Engineer: Let's start with the surface. The target is a TetR/AcrR family transcriptional regulator C-terminal domain-containing protein from Streptomyces, and the binder is a 64-residue minibinder. Which part of the target does the binder cover?
Target sequence: MAGIAHQGPAIMYRHPWPARVMTSAYGFSPDALRFLEWCLSCLEPLDIPSGLKMQLIARVNGTVMATVADEQAVAERARGLPWSEEQEQAVRRAYLAGQVASGRYPHLARLLAGSPAPVDPDEIFALGIARLLDSFAPPGAGAPPVTGSPRSQKRHR
Starting binder sequence: MSELPKEYLKLYREFVRAVERYNRNDPENPDKIIEEIDKLIDDLPKLLGKIVLEHFGEKEEKNE

Analyst: It covers a greasy groove between target helices, with charged residues at its rim. The binder lays two helices there. On its first helix, Leu9 and Tyr12 pack on target residues such as Thr67, Val64 and Met65, while Lys6 and Arg13 pair with the target's acids Glu123, Glu71 and Asp122. On its second, Pro45 sits on the target's Phe35, Trp38 and Cys39, and Phe56 reaches Leu46, Leu133 and Phe136. Structures and outcomes alike are computed: a model's judgement of the interface, not a laboratory measurement, settles each verdict.

Engineer: The first variant is P45L + H55L, both on the second helix. What happens?

Analyst: A large predicted loss, so the starting design stays the reference. There, Pro45 packs on the target's Phe35, Trp38 and Cys39, and His55 packs on Ala130 and Leu133 while hydrogen-bonding to Asp134. The variant isn't placed with confidence, so its new contacts can't be read. Leucine can't make a side-chain hydrogen bond to Asp134, which may contribute, but the two swaps can't be separated.

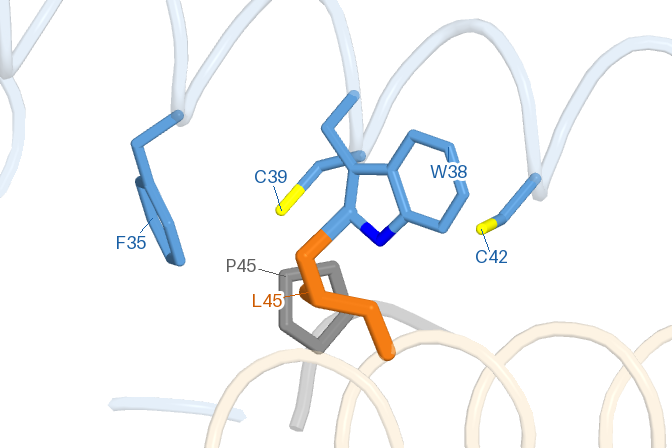
Close-up of P45L, with the old side chain in gray, the new one in orange and the target's Phe35, Trp38, Cys39 and Cys42 in blue. Only one of the repeated predictions is pictured each time, with dashes for its possible hydrogen bonds; the description keeps to bonds found in a majority of the models.

Engineer: Next is F15Y + D38H, one swap on each helix. Position 38 faces both Asp31 and Arg34 of the target.

Analyst: The predicted effect is positive, and this variant becomes the reference. Phe15 packs on the target's Pro18 and Met22; Tyr15 instead packs on Ala19 and Val21 and hydrogen-bonds to the backbone of Pro18. Asp38 has a salt bridge with Arg34 but also sits near the like-charged Asp31. His38 gives up that pairing and packs on Trp17. The pose shifts too, and Val19 now reaches Trp17 and Ala19. A likely reason is that polar aromatic side chains suit this mixed surface, though neither swap is tested alone.

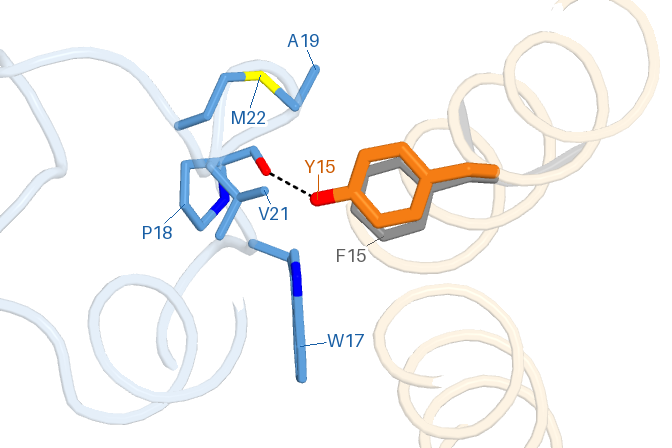
Close-up of F15Y with the target's Trp17, Pro18, Ala19, Val21 and Met22.

Engineer: Now Y12F + I37H. Tyr12 is on the first helix, Ile37 on the second. Does the hydroxyl at 12 matter?

Analyst: This variant is expected to hurt, and the reference stands. In the reference, Tyr12 hydrogen-bonds to the backbone of the target's Ala19 and packs on Met22, Val64, Met65 and Val68. Phe12 keeps Val64 and Met65 and adds Pro18, but has no hydroxyl for that hydrogen bond, a plausible part of the loss. Ile37 packs on Trp17, whereas His37 turns to Met12. Elsewhere, Tyr15 loses its hydrogen bond to Pro18, and Val19 loses Trp17 and Ala19.

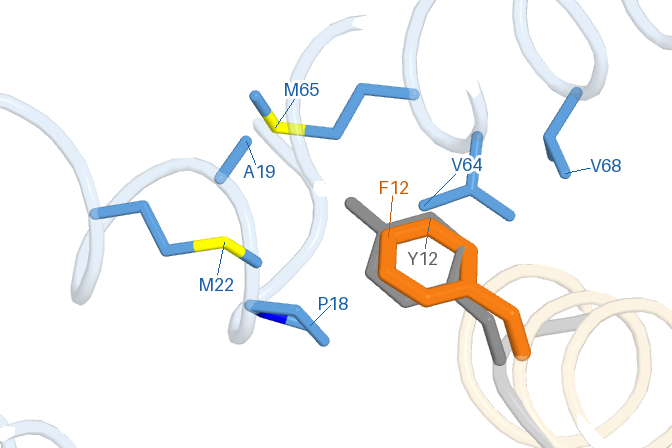
Close-up of Y12F with the target's Pro18, Ala19, Met22, Val64, Met65 and Val68.

Engineer: What about H55R + E64Q? Residue 64 is in the tail, away from the target.

Analyst: No real change is predicted, so the reference is kept. His55 hydrogen-bonds to the target's Asp134 and packs on Ala130 and Leu133. Arg55 drops Ala130, keeps Leu133 and forms a salt bridge with Asp134. Opposite charges probably make arginine a workable substitute here. Neither Glu64 nor Gln64 has a steady contact with the target.

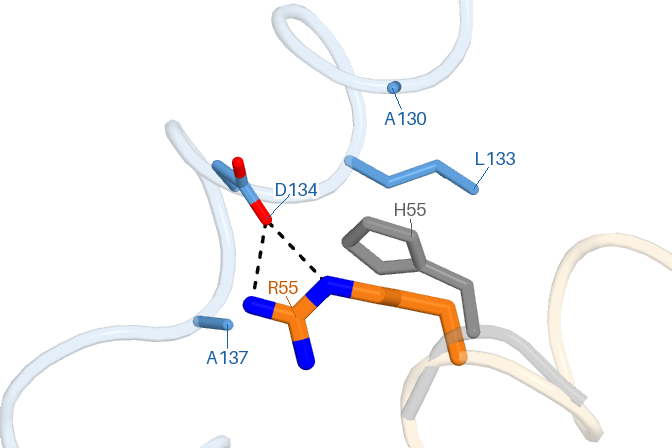
Close-up of H55R with the target's Ala130, Leu133, Asp134 and Ala137.

Engineer: L9F + H55S puts a bigger side chain on the first helix and a smaller one on the second. How does that come out?

Analyst: A large loss is predicted, and the reference remains. Leu9 packs on the target's Thr67 and Phe125; Phe9 touches those plus Val64, Val68 and Asp122, so lost contact at 9 isn't the explanation. Ser55 keeps Leu133 but loses Ala130 and the hydrogen bond to Asp134, perhaps because it is so much smaller than histidine. The backbone hydrogen bonds from Tyr22 and Arg24 to Arg14 also go. The blame can't be divided between the swaps.

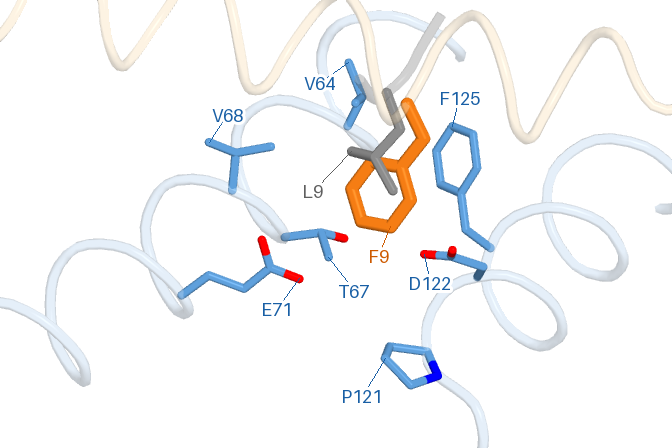
Close-up of L9F with the target's Val64, Thr67, Val68, Glu71, Pro121, Asp122 and Phe125.

Engineer: The next variant is E20Q + I41L. One swap removes a charge; the other only reshapes a greasy side chain.

Analyst: It is expected to help, and it is carried forward as the new reference. Glu20, on the first helix, hydrogen-bonds to the target's Gln72, and Gln20 does the same without the charge. On the second helix, Ile41 packs on Trp17, Asp31 and Phe35, while Leu41 packs on Val21 and Phe35. Leu48 also gains Ile57. These are modest changes, and they don't clearly explain the gain.

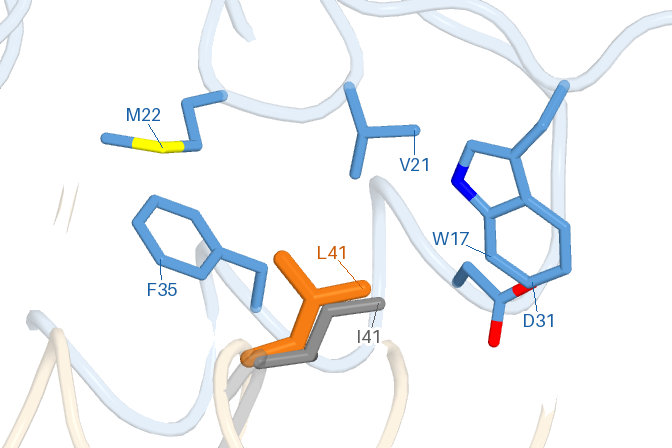
Close-up of I41L with the target's Trp17, Val21, Met22, Asp31 and Phe35.

Engineer: V16A + R17A trims two neighbours on the first helix. Do they carry weight?

Analyst: The prediction is essentially level, so the reference stays. Val16 packs on the target's Val68; Ala16 loses that, though its backbone now hydrogen-bonds to Gln72. Arg17 has no steady contact to lose, and Ala17 only grazes Gln72. Leu41 swaps Val21 for Trp17 and Met22, while Leu9 loses Thr67. The small side chains seem to be tolerated together.

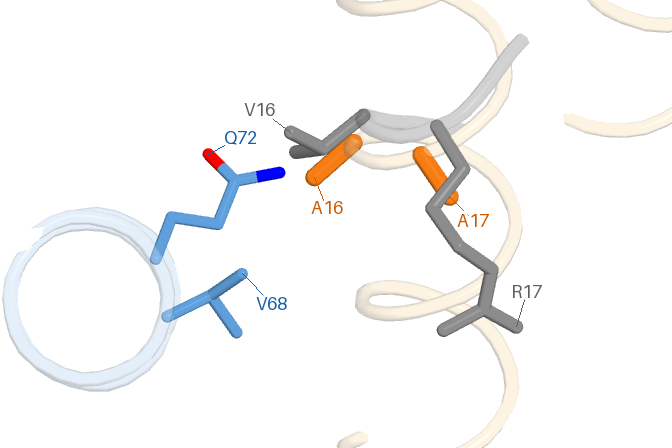
Close-up of V16A and R17A with the target's Val68 and Gln72.

Engineer: M1V + P45I returns to position 45, this time with a branched side chain. Is it a fair replacement for proline?

Analyst: A loss is predicted, and the reference holds. Oddly, Ile45 packs on the same target residues as Pro45: Phe35, Trp38 and Cys39. Residue 1 has no steady contact either way. What disappears is elsewhere: the backbone hydrogen bonds from Tyr22 and Arg24 to the target's Arg14, and Tyr22's packing there. The contacts at the swapped positions don't explain the result.

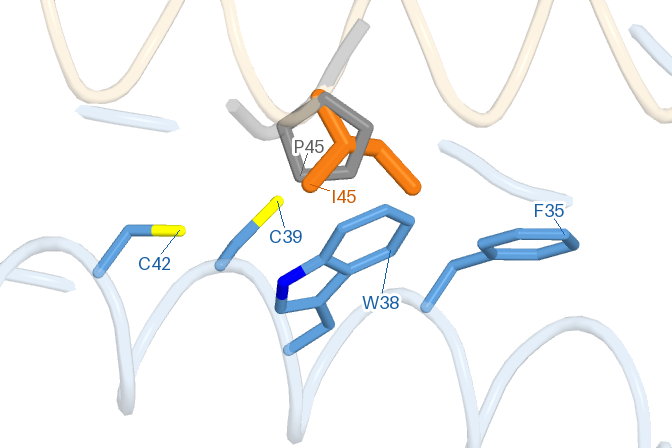
Close-up of P45I with the target's Phe35, Trp38, Cys39 and Cys42.

Engineer: Y15F + P45L takes the hydroxyl off residue 15 and puts leucine at 45. What is the verdict?

Analyst: The predicted effect is strongly negative; the reference is unchanged. Tyr15 hydrogen-bonds to the target's Trp17 and to the backbone of Pro18, and packs on Ala19 and Met22. Phe15 packs on Trp17 and Pro18 but can't make those hydrogen bonds, which probably costs something. Leu45 still packs on Phe35, Trp38 and Cys39. The pose shifts, with Tyr12 losing Met22 and Val19 losing Trp17. The swaps share the blame.

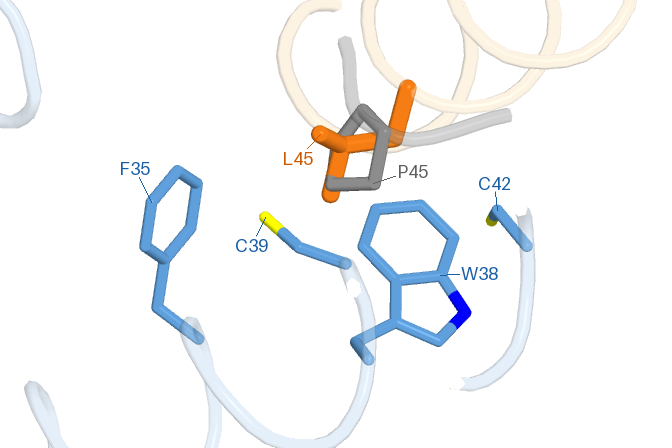
Close-up of P45L with the target's Phe35, Trp38, Cys39 and Cys42.

Engineer: Consider P45A + F56Y, both on the second helix. Phe56 sits in a greasy pocket, so can it take a hydroxyl?

Analyst: Little difference is expected, and the reference is retained. Ala45 still packs on the target's Phe35, Trp38 and Cys39. Phe56 packs on Leu46, Leu133, Phe136 and Ala137; Tyr56 keeps the two leucines, trades the others for Pro138 and hydrogen-bonds to the backbone of Leu133. That polar contact may offset the lost packing.

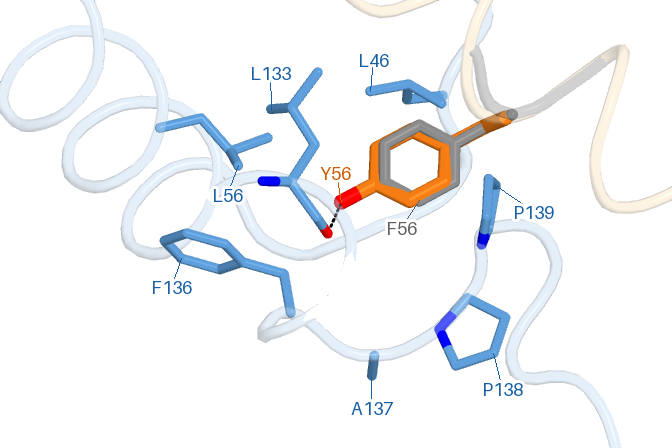
Close-up of F56Y with the target's Leu46, Leu56, Leu133, Phe136, Ala137, Pro138 and Pro139.

Engineer: S2R + F56Y keeps the tyrosine and adds a positive charge near the start of the chain. Does the charge find a partner?

Analyst: It does, but the predicted effect is close to nil, so the reference stays put. Ser2 has no steady contact, whereas Arg2 forms a salt bridge with the target's Glu123 and packs on Ala126. Tyr56 keeps Leu46 and Leu133 and hydrogen-bonds to the backbone of Leu133 and Phe136. Lys6 already pairs with Glu123 in the reference, so a second positive charge there may add little.

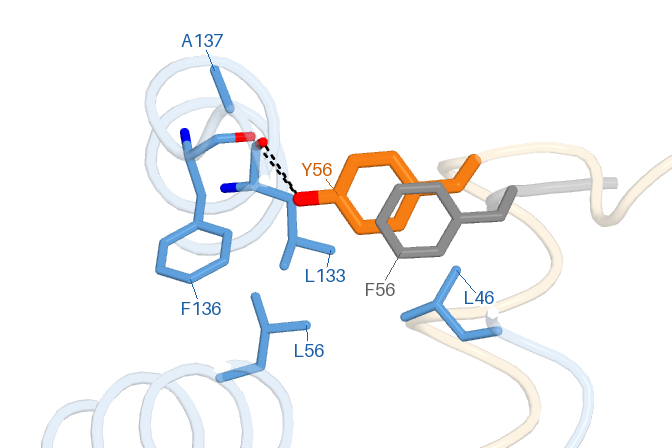
Close-up of F56Y with the target's Leu46, Leu56, Leu133, Phe136 and Ala137.

Engineer: Then N25D + P45A, with residue 25 in the loop between the helices.

Analyst: About even, by prediction, and the reference carries on. Neither Asn25 nor Asp25 has a steady contact with the target. Ala45 packs on Phe35 and Trp38 but loses Cys39, as does Leu48, while Leu41 gains Trp17 and Met22. Alanine is small but still nonpolar, which probably suits this greasy patch well enough.

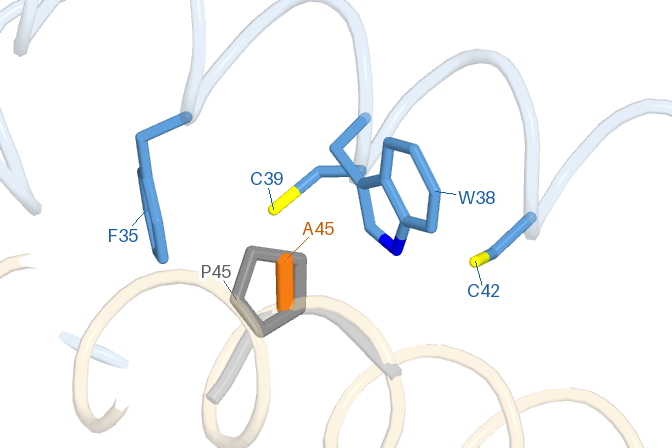
Close-up of P45A with the target's Phe35, Trp38, Cys39 and Cys42.

Engineer: K46E + F56Y reverses a charge on the second helix. Is position 46 sensitive to that?

Analyst: Apparently not: the variant is predicted to match the reference, which is kept. Lys46 and Glu46 both pack on the target's Trp38, and neither has a charged partner, a likely reason the reversal matters little. Tyr56 packs on Leu46, Phe136 and Pro138 and hydrogen-bonds to the backbone of Leu133. Leu48 exchanges Cys39 and Ile57 for Leu43.

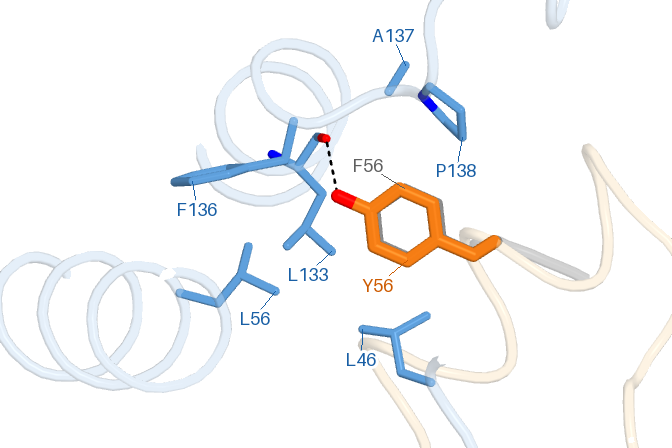
Close-up of F56Y with the target's Leu46, Leu56, Leu133, Phe136, Ala137 and Pro138.

Engineer: V16A + F56Y combines two swaps already seen in other company. Do they get along?

Analyst: They seem to, with no meaningful change predicted and the reference still in place. Ala16 again loses the target's Val68 and gains a backbone hydrogen bond to Gln72. Tyr56 packs on Leu46 and Leu133 and hydrogen-bonds to the backbone of Leu133, but gives up Phe136 and Ala137. New polar contacts may balance the lost packing at both positions.

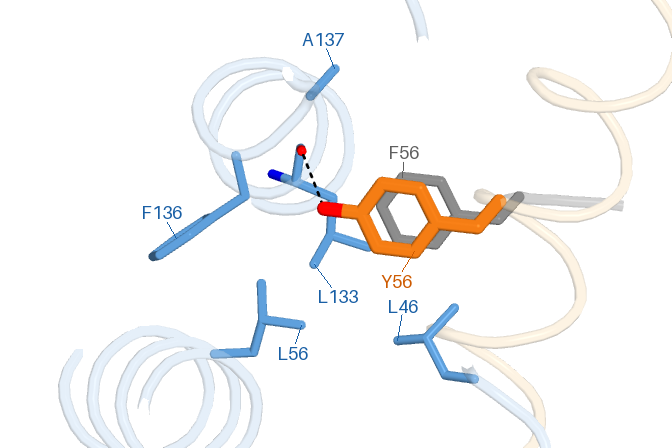
Close-up of F56Y with the target's Leu46, Leu56, Leu133, Phe136 and Ala137.

Engineer: L41A + E64Y cuts back the leucine at 41 and places an aromatic in the tail. What follows?

Analyst: A predicted loss, leaving the reference as it is. Leu41 packs on the target's Val21 and Phe35, while Ala41 merely brushes Phe35, probably because it is too small to fill the space. Tyr64, like Glu64, finds no steady contact. Tyr12 also loses Met22, Val19 loses Trp17, and Tyr22 loses its backbone hydrogen bond to Arg14.

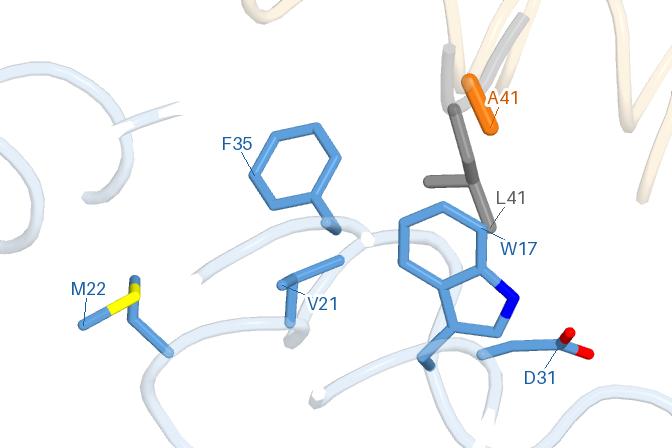
Close-up of L41A with the target's Trp17, Val21, Met22, Asp31 and Phe35.

Engineer: With L48K + E64W, a charge enters the middle of the second helix. Can the groove accept it?

Analyst: The variant is expected to hurt, so the reference survives. Leu48 packs on the target's Cys39, Ile57 and Val60. Lys48 keeps only Val60 and hydrogen-bonds to Asn61, while Tyr8 loses its own hydrogen bond to Asn61. A charged side chain is probably a poor match for these greasy neighbours. Trp64 has no steady contact, though the pose shifts and the swaps come together.

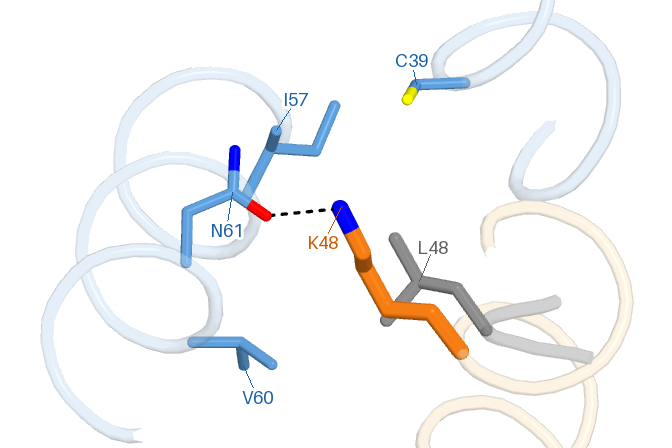
Close-up of L48K with the target's Cys39, Ile57, Val60 and Asn61.

Engineer: R13H + L48F keeps position 48 greasy but makes it larger, and softens the charge at 13.

Analyst: Roughly no change is predicted, and the reference is kept. Phe48 holds the target's Cys39, Ile57 and Val60 and adds Leu43 and Leu56, as expected of a large nonpolar ring. Arg13 has salt bridges with Glu71 and Asp122; His13 hydrogen-bonds to Glu71 and packs on Val68. Lys6 loses its salt bridge with Glu123, so gains and losses may cancel.

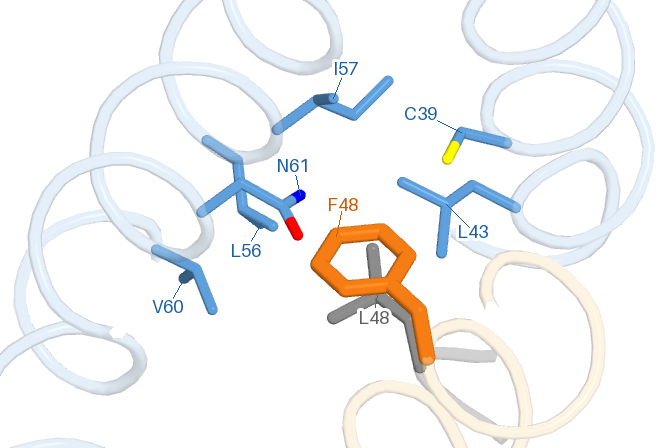
Close-up of L48F with the target's Cys39, Leu43, Leu56, Ile57, Val60 and Asn61.

Engineer: And R13I + F56Y, where position 13 loses its polarity altogether?

Analyst: A large predicted loss, and the reference is not replaced. Ile13 packs on the target's Val68 but can't pair with the acids Glu71 and Asp122. Tyr56 keeps Leu46 and hydrogen-bonds to the backbone of Leu133 and Phe136. Since F56Y comes out level in every other variant that carries it, suspicion falls on R13I, though it is never tested alone. His38 also loses its hydrogen bond to Asp31, and Leu41 loses Phe35.

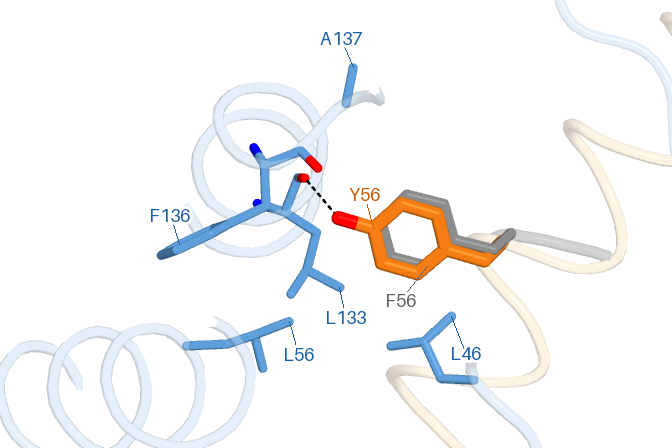
Close-up of F56Y with the target's Leu46, Leu56, Leu133, Phe136 and Ala137.

Engineer: So which design comes out on top?

Analyst: The reference set by E20Q + I41L, which also carries F15Y + D38H. It is predicted to be far better than the starting design.
Best design sequence: MSELPKEYLKLYREYVRAVQRYNRNDPENPDKIIEEIHKLLDDLPKLLGKIVLEHFGEKEEKNE

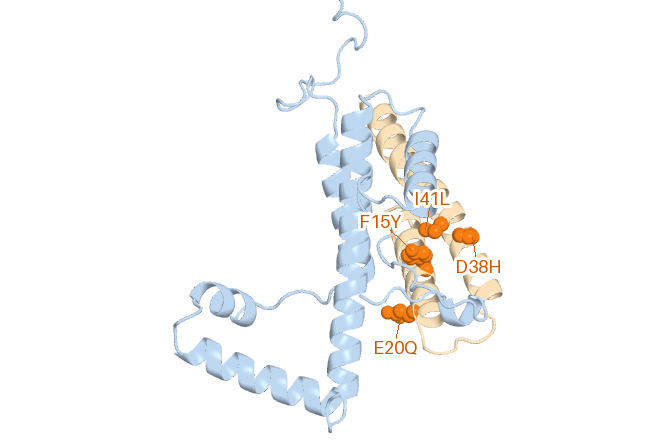
The whole final complex, with the target in pale blue, the binder in pale orange and the side chains that differ from the start as orange spheres.

Engineer: What does this target want from a binder?

Analyst: The predictions favor greasy side chains in the groove and polar ones at its rim. On the second helix, position 41 favors leucine over alanine, and 48 accepts leucine or phenylalanine but apparently not lysine. Position 56 takes phenylalanine or tyrosine. Position 45 does well with proline or alanine; leucine and isoleucine appear only in losing variants, even where their contacts look intact.

On the first helix, tyrosine is favored at 12 and 15, where its hydroxyl reaches the loop around the target's Trp17 to Ala19. Position 13 wants a partner for the target's acids: arginine, or perhaps histidine, but not isoleucine. Position 55 favors histidine or arginine facing Asp134, over leucine or serine. Histidine at 38 and glutamine at 20 belong to the best design, but their separate shares are unknown.

Avoid burying a charge in the groove, shrinking its core side chains, or stripping polar groups that face polar partners. Positions 2, 17, 25 and 46 look forgiving. Because every variant pairs two swaps, each of these lessons is a lead to test singly, not a settled rule.